User: The target is a PIN domain-containing protein from Cyanophyceae: MIVILDSNILALLVTPLDEKFSEDEKLGTEIHQCTKWFERLLSKGARIIVSDICDYEVRREFIRIKSKSVQELDNLRDLIEFKPVTFAVLEKAAELWAEARYLSQSNKIKENIDVDCIMAAQWCLLKEQYPGRKIIIATKNIKDFQRVTDCDVWQNITYL

The starting design is an 81-residue minibinder: SEFFRELMGREEGVSPGQVFYASVLRKRELERRGASPELMRAIRELVAAANEAHERALKENDPALNRRLLDRLREIVAAAQ

A model of the two together, with the target as the first chain:
Amino acid sequence: MIVILDSNILALLVTPLDEKFSEDEKLGTEIHQCTKWFERLLSKGARIIVSDICDYEVRREFIRIKSKSVQELDNLRDLIEFKPVTFAVLEKAAELWAEARYLSQSNKIKENIDVDCIMAAQWCLLKEQYPGRKIIIATKNIKDFQRVTDCDVWQNITYL
Amino acid sequence: SEFFRELMGREEGVSPGQVFYASVLRKRELERRGASPELMRAIRELVAAANEAHERALKENDPALNRRLLDRLREIVAAAQ
């Protein structure tokens, strides 16, 4: 199984818990729960992939607020695969972007879908490369990806 | 570490992704302890080999290779004591 993380999931995995939290408070956080979910997938041998566009999206925010969490993002790059945004990815993403705009008869889609289209393009190219594999985007909002990809909320994704 | 202990005792059914993950965890532990350059070279080489085996397993799994990689991890762990 291949799992592609969206930016919100990536951000959860690199955000440290406040050391002042009690043990019960830590266990109840989305950060802790998402980290345990991620560790469970790795311990089962899942292949986890992040688009470099999601690294960029998370990294620019950490740089803007001067967060030390940039180091945690760098540490993650030796544990999971960060896929480059190649010309082939951008070409496919442009097609998906144009299709999304033609299908909208009003401004019902969000104003900026560039990251979503790039992630969906990377899913498409991986599916072409491994057509018999389960390839799923882990997200908090399936509406961003459900038109084109196999996706689910991260809590529902398990590796059996 | 429960994952690591279970994997280190396993006789069969090992995947290259599990070996890769265990190898990265061990590499981080050895870095933290300031292990010798020889041990650091050995664990880095194992991480690279396990990652390659994990990628190749997307098309074709090699159970014998996976076991050899796990045995190499066991050797590195023993040498680090």

Where do they meet?

Model: Binder helix 2 lies against the target's helical residues Leu42 to Lys44, Asn75, Asp78 and Leu79. Binder helix 3 meets the target's Ile2 and Arg47, on strands, and Tyr130 and Arg133, in a loop. All structures and outcomes here are predicted rather than measured, so real binding may differ.

User: The first round changes the binder to isoleucine in place of Val24, methionine in place of Ala57 and histidine in place of Lys59. What happens?

Model: Val24 touches target Leu79, Ala57's backbone hydrogen-bonds to target Arg133, and Lys59 rests on target Tyr130. Computed binding goes down sharply. The binder cannot be placed reliably, and no single change can be blamed.

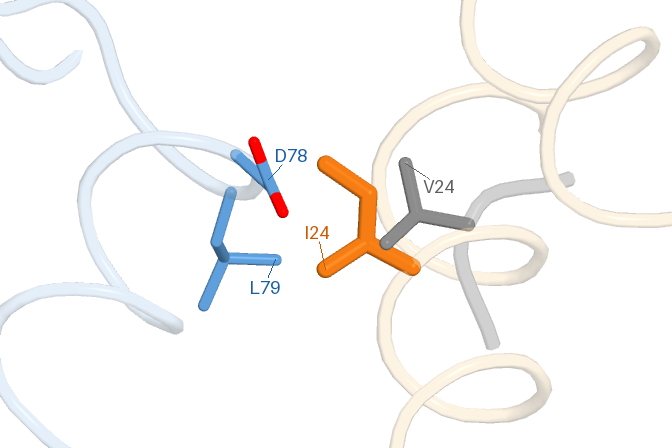
Isoleucine in place of Val24 near target Asp78 and Leu79, with the old side chain gray, the new orange and the target blue. The close-ups each come from a single predicted structure, whose polar contacts are dashed; some don't hold up in repeat predictions, and the text doesn't count them.

User: What about glycine in place of Glu60?

Model: Glu60 sits in a loop, without lasting target contact. This is a better predicted binder and becomes the current lead. Glycine makes no steady contact either, but Val24 now touches target Asp78, and binder His54 hydrogen-bonds to target Gly45's backbone. A more flexible loop may let the helices settle.

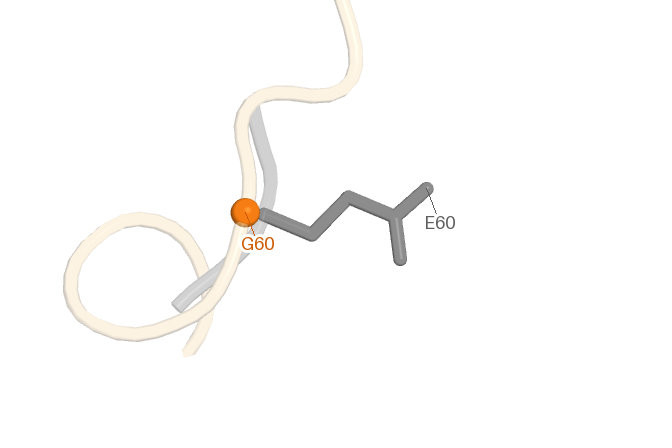
Glycine in place of Glu60.

User: And aspartate in place of Asn61?

Model: This loop residue also lacks a steady target partner. The change is predicted to impair binding greatly. The contacts just gained disappear and binder Glu55 nears the like-charged target Glu81, but aspartate stays off the interface, leaving the cause unclear.

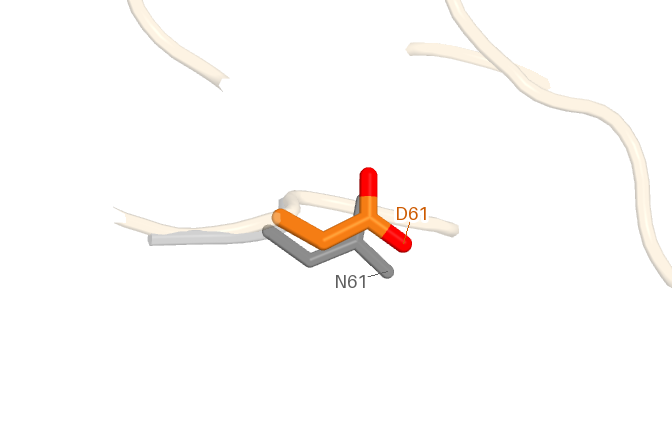
Aspartate in place of Asn61.

User: Arginine in place of Lys59?

Model: Lys59, on helix 3, leans on target Tyr130. Computed binding goes down. Arginine keeps that contact, so the contacts offer no explanation.

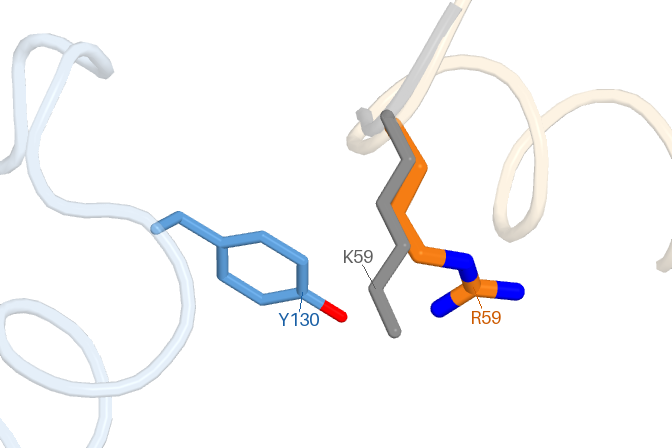
Arginine in place of Lys59 beside target Tyr130.

User: How does tyrosine in place of His54 fare?

Model: His54, on helix 3, bonds to target Gly45's backbone and lies against target Arg47. The variant is a much poorer predicted binder. Tyrosine still touches Arg47 but bonds to the target backbone at Ala46 and Arg47 instead. The larger ring may fit this spot less well.

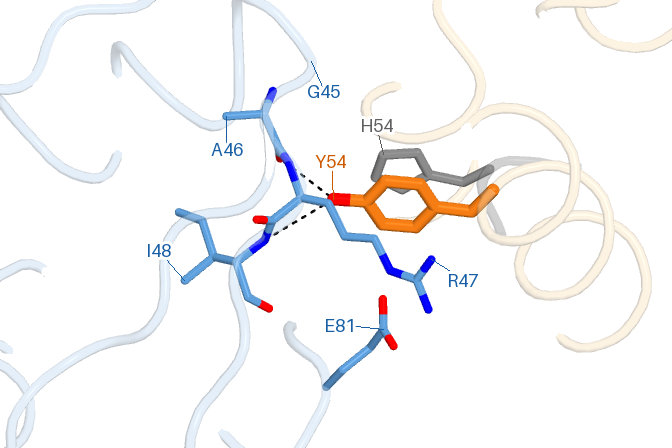
Tyrosine in place of His54 near target Gly45, Ala46 and Arg47.

User: What about arginine in place of Ser15, lysine in place of Tyr21 and threonine in place of Lys27?

Model: Loop residue Ser15 grazes target Lys44 and Gly45. On helix 2, Tyr21 covers target Leu42, Ser43 and Leu79, and Lys27 forms a salt bridge with target Asp78. The combination is computed to be highly unfavorable. No dependable arrangement emerges, possibly because the ring and the salt bridge go together.

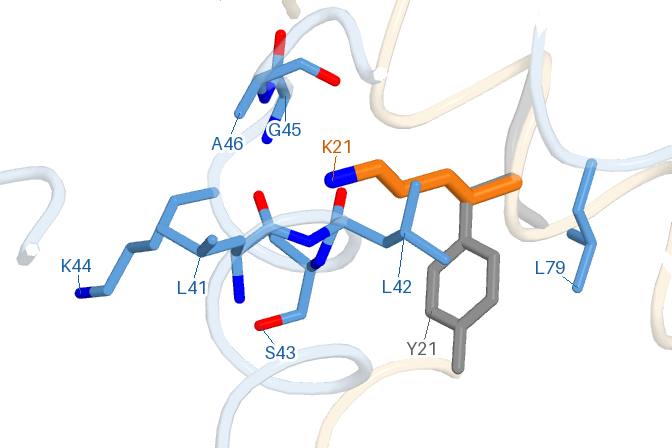
Lysine in place of Tyr21, laid onto the earlier pose, near target Leu42, Ser43 and Leu79.

User: Methionine in place of Gln18?

Model: Gln18, on helix 2, hydrogen-bonds to target Ser43's backbone and touches target Lys44. Computed binding goes down steeply, and the binder's position becomes uncertain. Methionine is similar in size, which suggests that glutamine's amide matters.

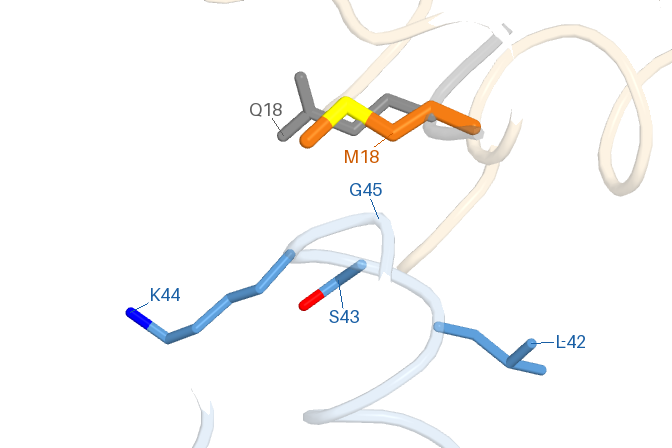
Methionine in place of Gln18 near target Ser43 and Lys44.

User: And glycine in place of Phe3, aspartate in place of Phe20 and alanine in place of Val24?

Model: Phe3, on helix 1, touches target Ser43. Phe20 and Val24 meet target Leu79, and Val24 also reaches target Asp78. This round is predicted to impair binding severely, leaving no clear binding mode. Lost hydrophobic surface is a likely cause, though the changes cannot be separated.

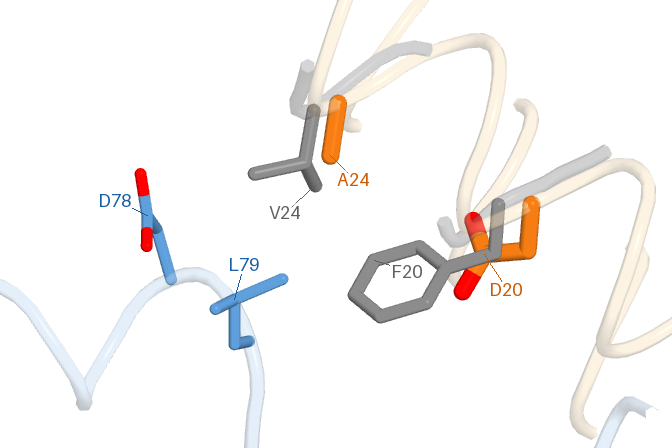
Alanine in place of Val24 and aspartate in place of Phe20, laid onto the earlier pose, near target Asp78 and Leu79.

User: What does asparagine in place of Tyr21 do?

Model: The tyrosine spans target Leu42, Ser43 and Leu79. The result is a far poorer predicted binder. Asparagine touches Leu42 and bonds to the target backbone there and at Ala46. Other contacts form, including a salt bridge from binder Glu55 to target Arg47, but binder Phe20 leaves Leu79, and binder Val24 and Lys27 leave target Asp78. New polar bonds apparently cannot replace a ring between leucines.

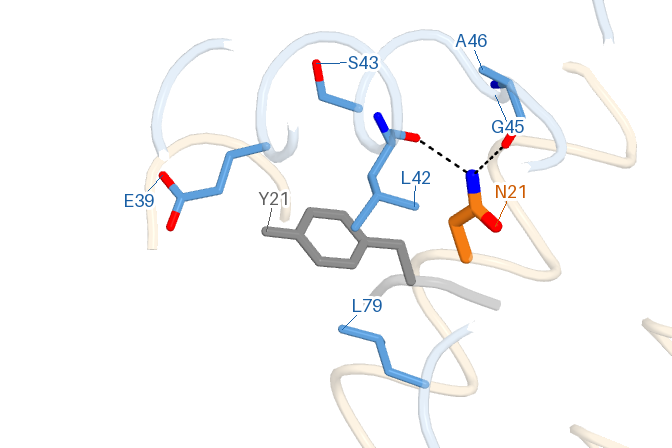
Asparagine in place of Tyr21 near target Leu42, Ala46 and Leu79.

User: Glutamine in place of Phe20, tyrosine in place of Arg28 and phenylalanine in place of His54?

Model: Phe20 and Arg28 touch target Leu79, and Arg28 also pairs with target Asp78 and bonds to target Asn75's backbone. His54 meets target Gly45 and Arg47. Computed binding goes far down, with no trustworthy placement. Lost packing, charge and hydrogen bonding could each contribute.

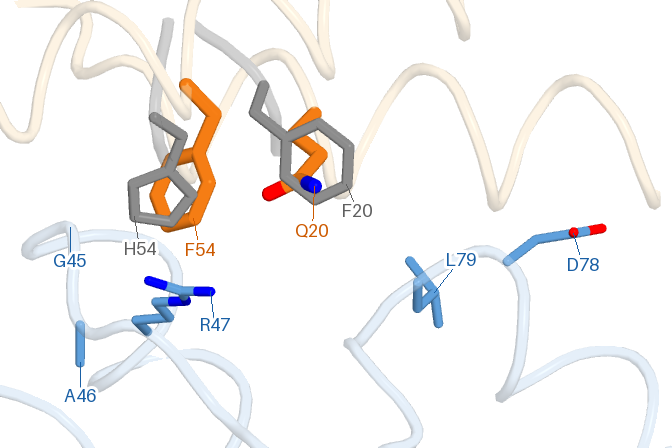
Phenylalanine in place of His54 and glutamine in place of Phe20 near target Gly45, Arg47 and Leu79.

User: How about arginine in place of Lys27?

Model: Lys27 pairs with target Asp78. Predicted binding is about the same, so the current lead stays. Arginine keeps the salt bridge and adds packing against Asp78, while binder Glu55 nears target Glu81. Either positive side chain seems to serve.

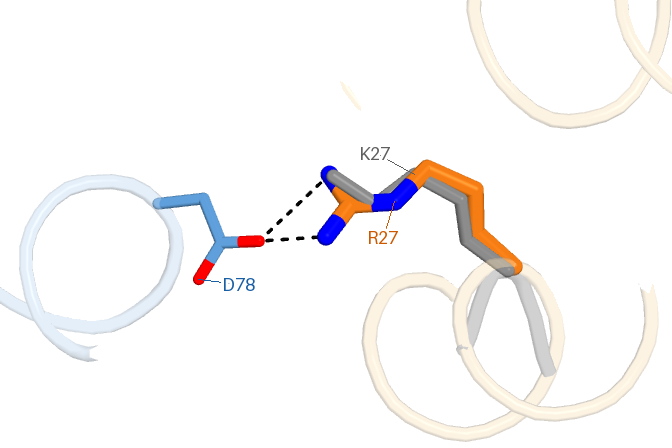
Arginine in place of Lys27 beside target Asp78.

User: Glutamate in place of Leu58?

Model: Leu58, on helix 3, nestles against target Ile2 and Tyr130, its backbone bonded to target Arg133. The change is computed to be very unfavorable, and the complex is no longer well defined. This hydrophobic patch probably accommodates a charge badly.

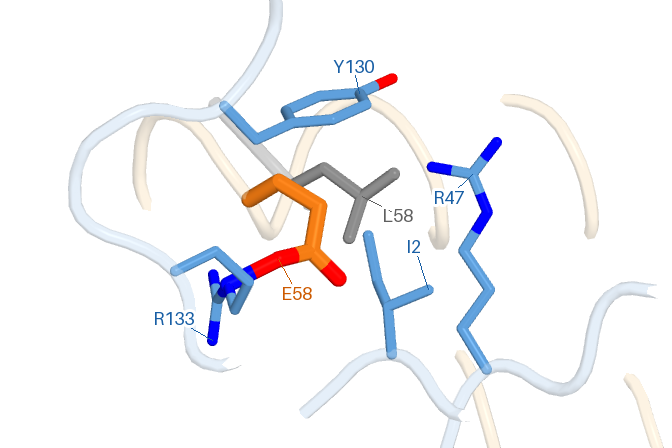
Glutamate in place of Leu58 near target Ile2, Arg47, Tyr130 and Arg133.

User: What of isoleucine in place of both Val19 and Val24, with aspartate in place of Glu55?

Model: Val19 has no regular target partner, Val24 touches target Asp78 and Leu79, and Glu55 brushes target Arg47. Computed binding is essentially unchanged, and the current lead stands. Ile19 stays off the interface and Ile24 keeps valine's contacts. Asp55 forms a salt bridge with Arg47, which binder Asn51's backbone also reaches, but Asp55's nearness to target Glu81 may offset the gain.

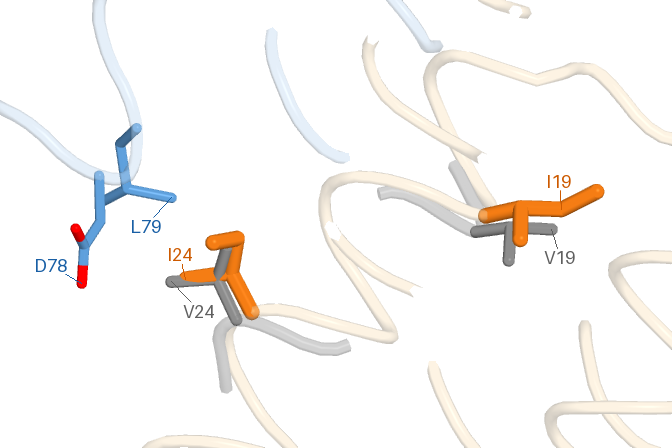
Isoleucine in place of Val24 and Val19, with target Asp78 and Leu79.

User: Methionine in place of Arg26?

Model: Arg26, on helix 2, makes no sustained target contact. Computed binding goes up, and Met26 joins Gly60 in the current lead. Methionine also stays off the target, and the only new feature is binder Glu55 approaching target Glu81, so the contacts do not explain the gain.

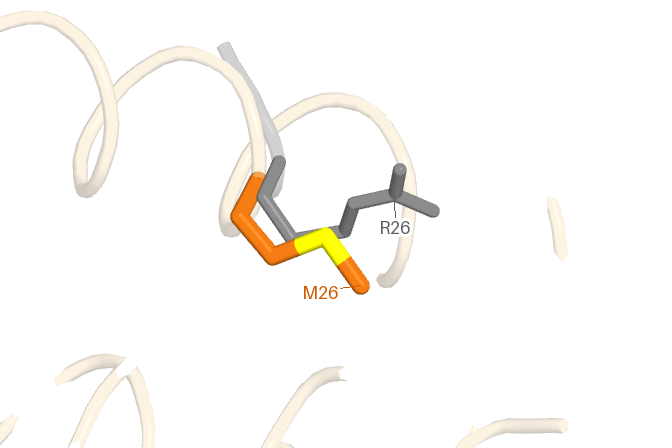
Methionine in place of Arg26.

User: And leucine in place of Val24?

Model: Val24 sits against target Asp78 and Leu79. Leucine makes a much poorer predicted binder. It keeps only Leu79, which binder Phe20 and Tyr21 both lose, and binder Lys27's salt bridge breaks. Leucine branches farther out than valine or isoleucine and may crowd its neighbours away.

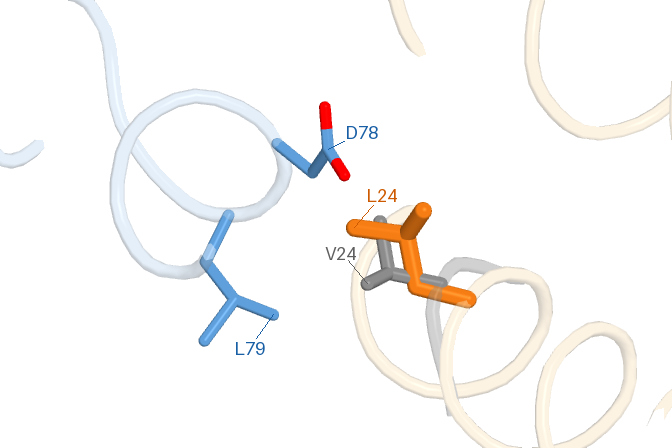
Leucine in place of Val24 near target Asp78 and Leu79.

User: Serine in place of Gln18?

Model: Gln18 engages target Ser43's backbone and target Lys44. The change is predicted to impair binding. Serine keeps the hydrogen bond but loses Lys44, probably because it is too short.

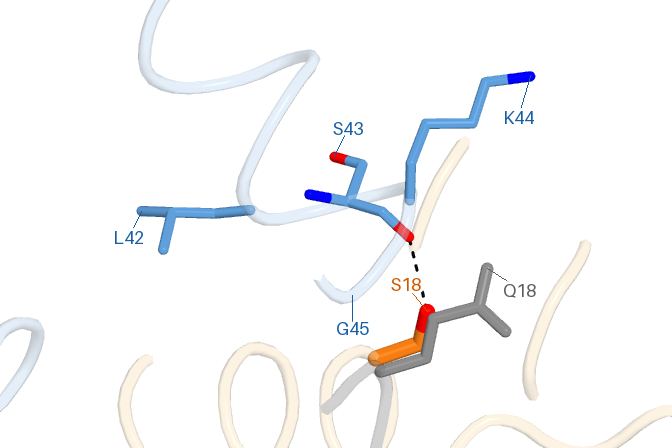
Serine in place of Gln18 near target Ser43 and Lys44.

User: What about alanine in place of Pro16, arginine in place of Lys59 and aspartate in place of Asn61?

Model: Pro16, on helix 2, and Asn61 lack steady target contacts, while Lys59 touches target Tyr130. The set is computed to be favorable, and all of it enters the current lead. Arg59 keeps Tyr130, and binder Lys27 now also packs against target Asp78. Arg59 and Asp61 each lower predicted binding alone in an earlier lead, so context seems to matter, but Ala16's part is not isolated.

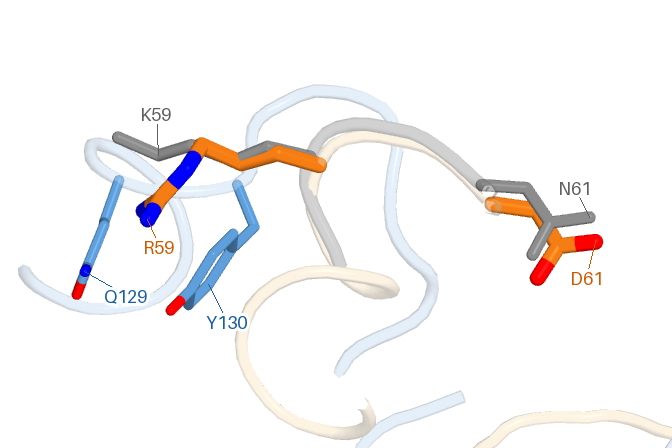
Arginine in place of Lys59 and aspartate in place of Asn61, with target Gln129 and Tyr130.

User: Threonine in place of Gln18?

Model: Gln18 still bonds to target Ser43's backbone and rests on target Lys44. Computed binding goes down heavily, and no convincing docking remains. Threonine has a hydroxyl like serine, but its branch may fit poorly or strain the helix.

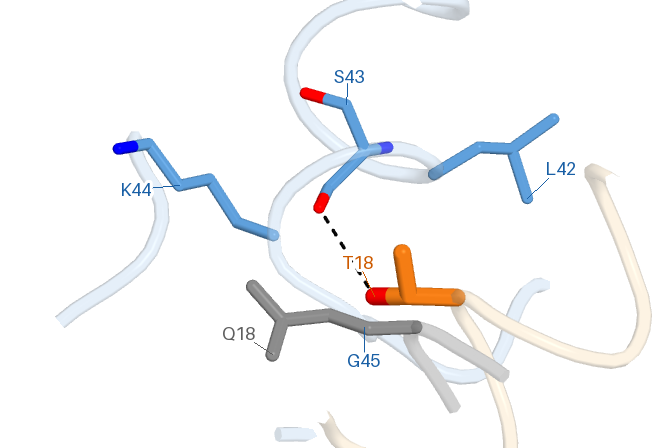
Threonine in place of Gln18 near target Ser43 and Lys44.

User: Which design is best overall?

Model: The one carrying Ala16, Met26, Arg59, Gly60 and Asp61, a far better predicted binder than the start, with a confidently modelled interface: SEFFRELMGREEGVSAGQVFYASVLMKRELERRGASPELMRAIRELVAAANEAHERALRGDDPALNRRLLDRLREIVAAAQ

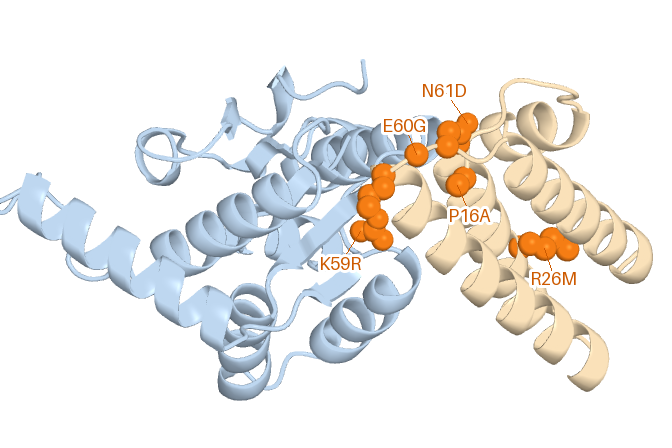
The final complex, with the target pale blue, the binder pale orange and side chains that differ from the start as orange spheres.

User: What does this target want from a binder?

Model: The predictions favor hydrophobic cover for target Leu79, supplied by binder Phe20, Tyr21 and Val24, with the tyrosine extending to target Leu42. Isoleucine appears tolerated at binder position 24. Positive side chains at binder positions 27 and 28 complement target Asp78.

They also favor binder Gln18 and His54 for hydrogen bonds to the target backbone at Ser43 and Gly45, and a nonpolar binder Leu58 against target Ile2 and Tyr130.

The computed gains come from changes lying mostly outside direct contact. Within the interface, the predictions favor preserving the binder's shape and chemistry, and avoiding methionine, serine or threonine at 18, asparagine at 21, leucine at 24, tyrosine at 54 and glutamate at 58.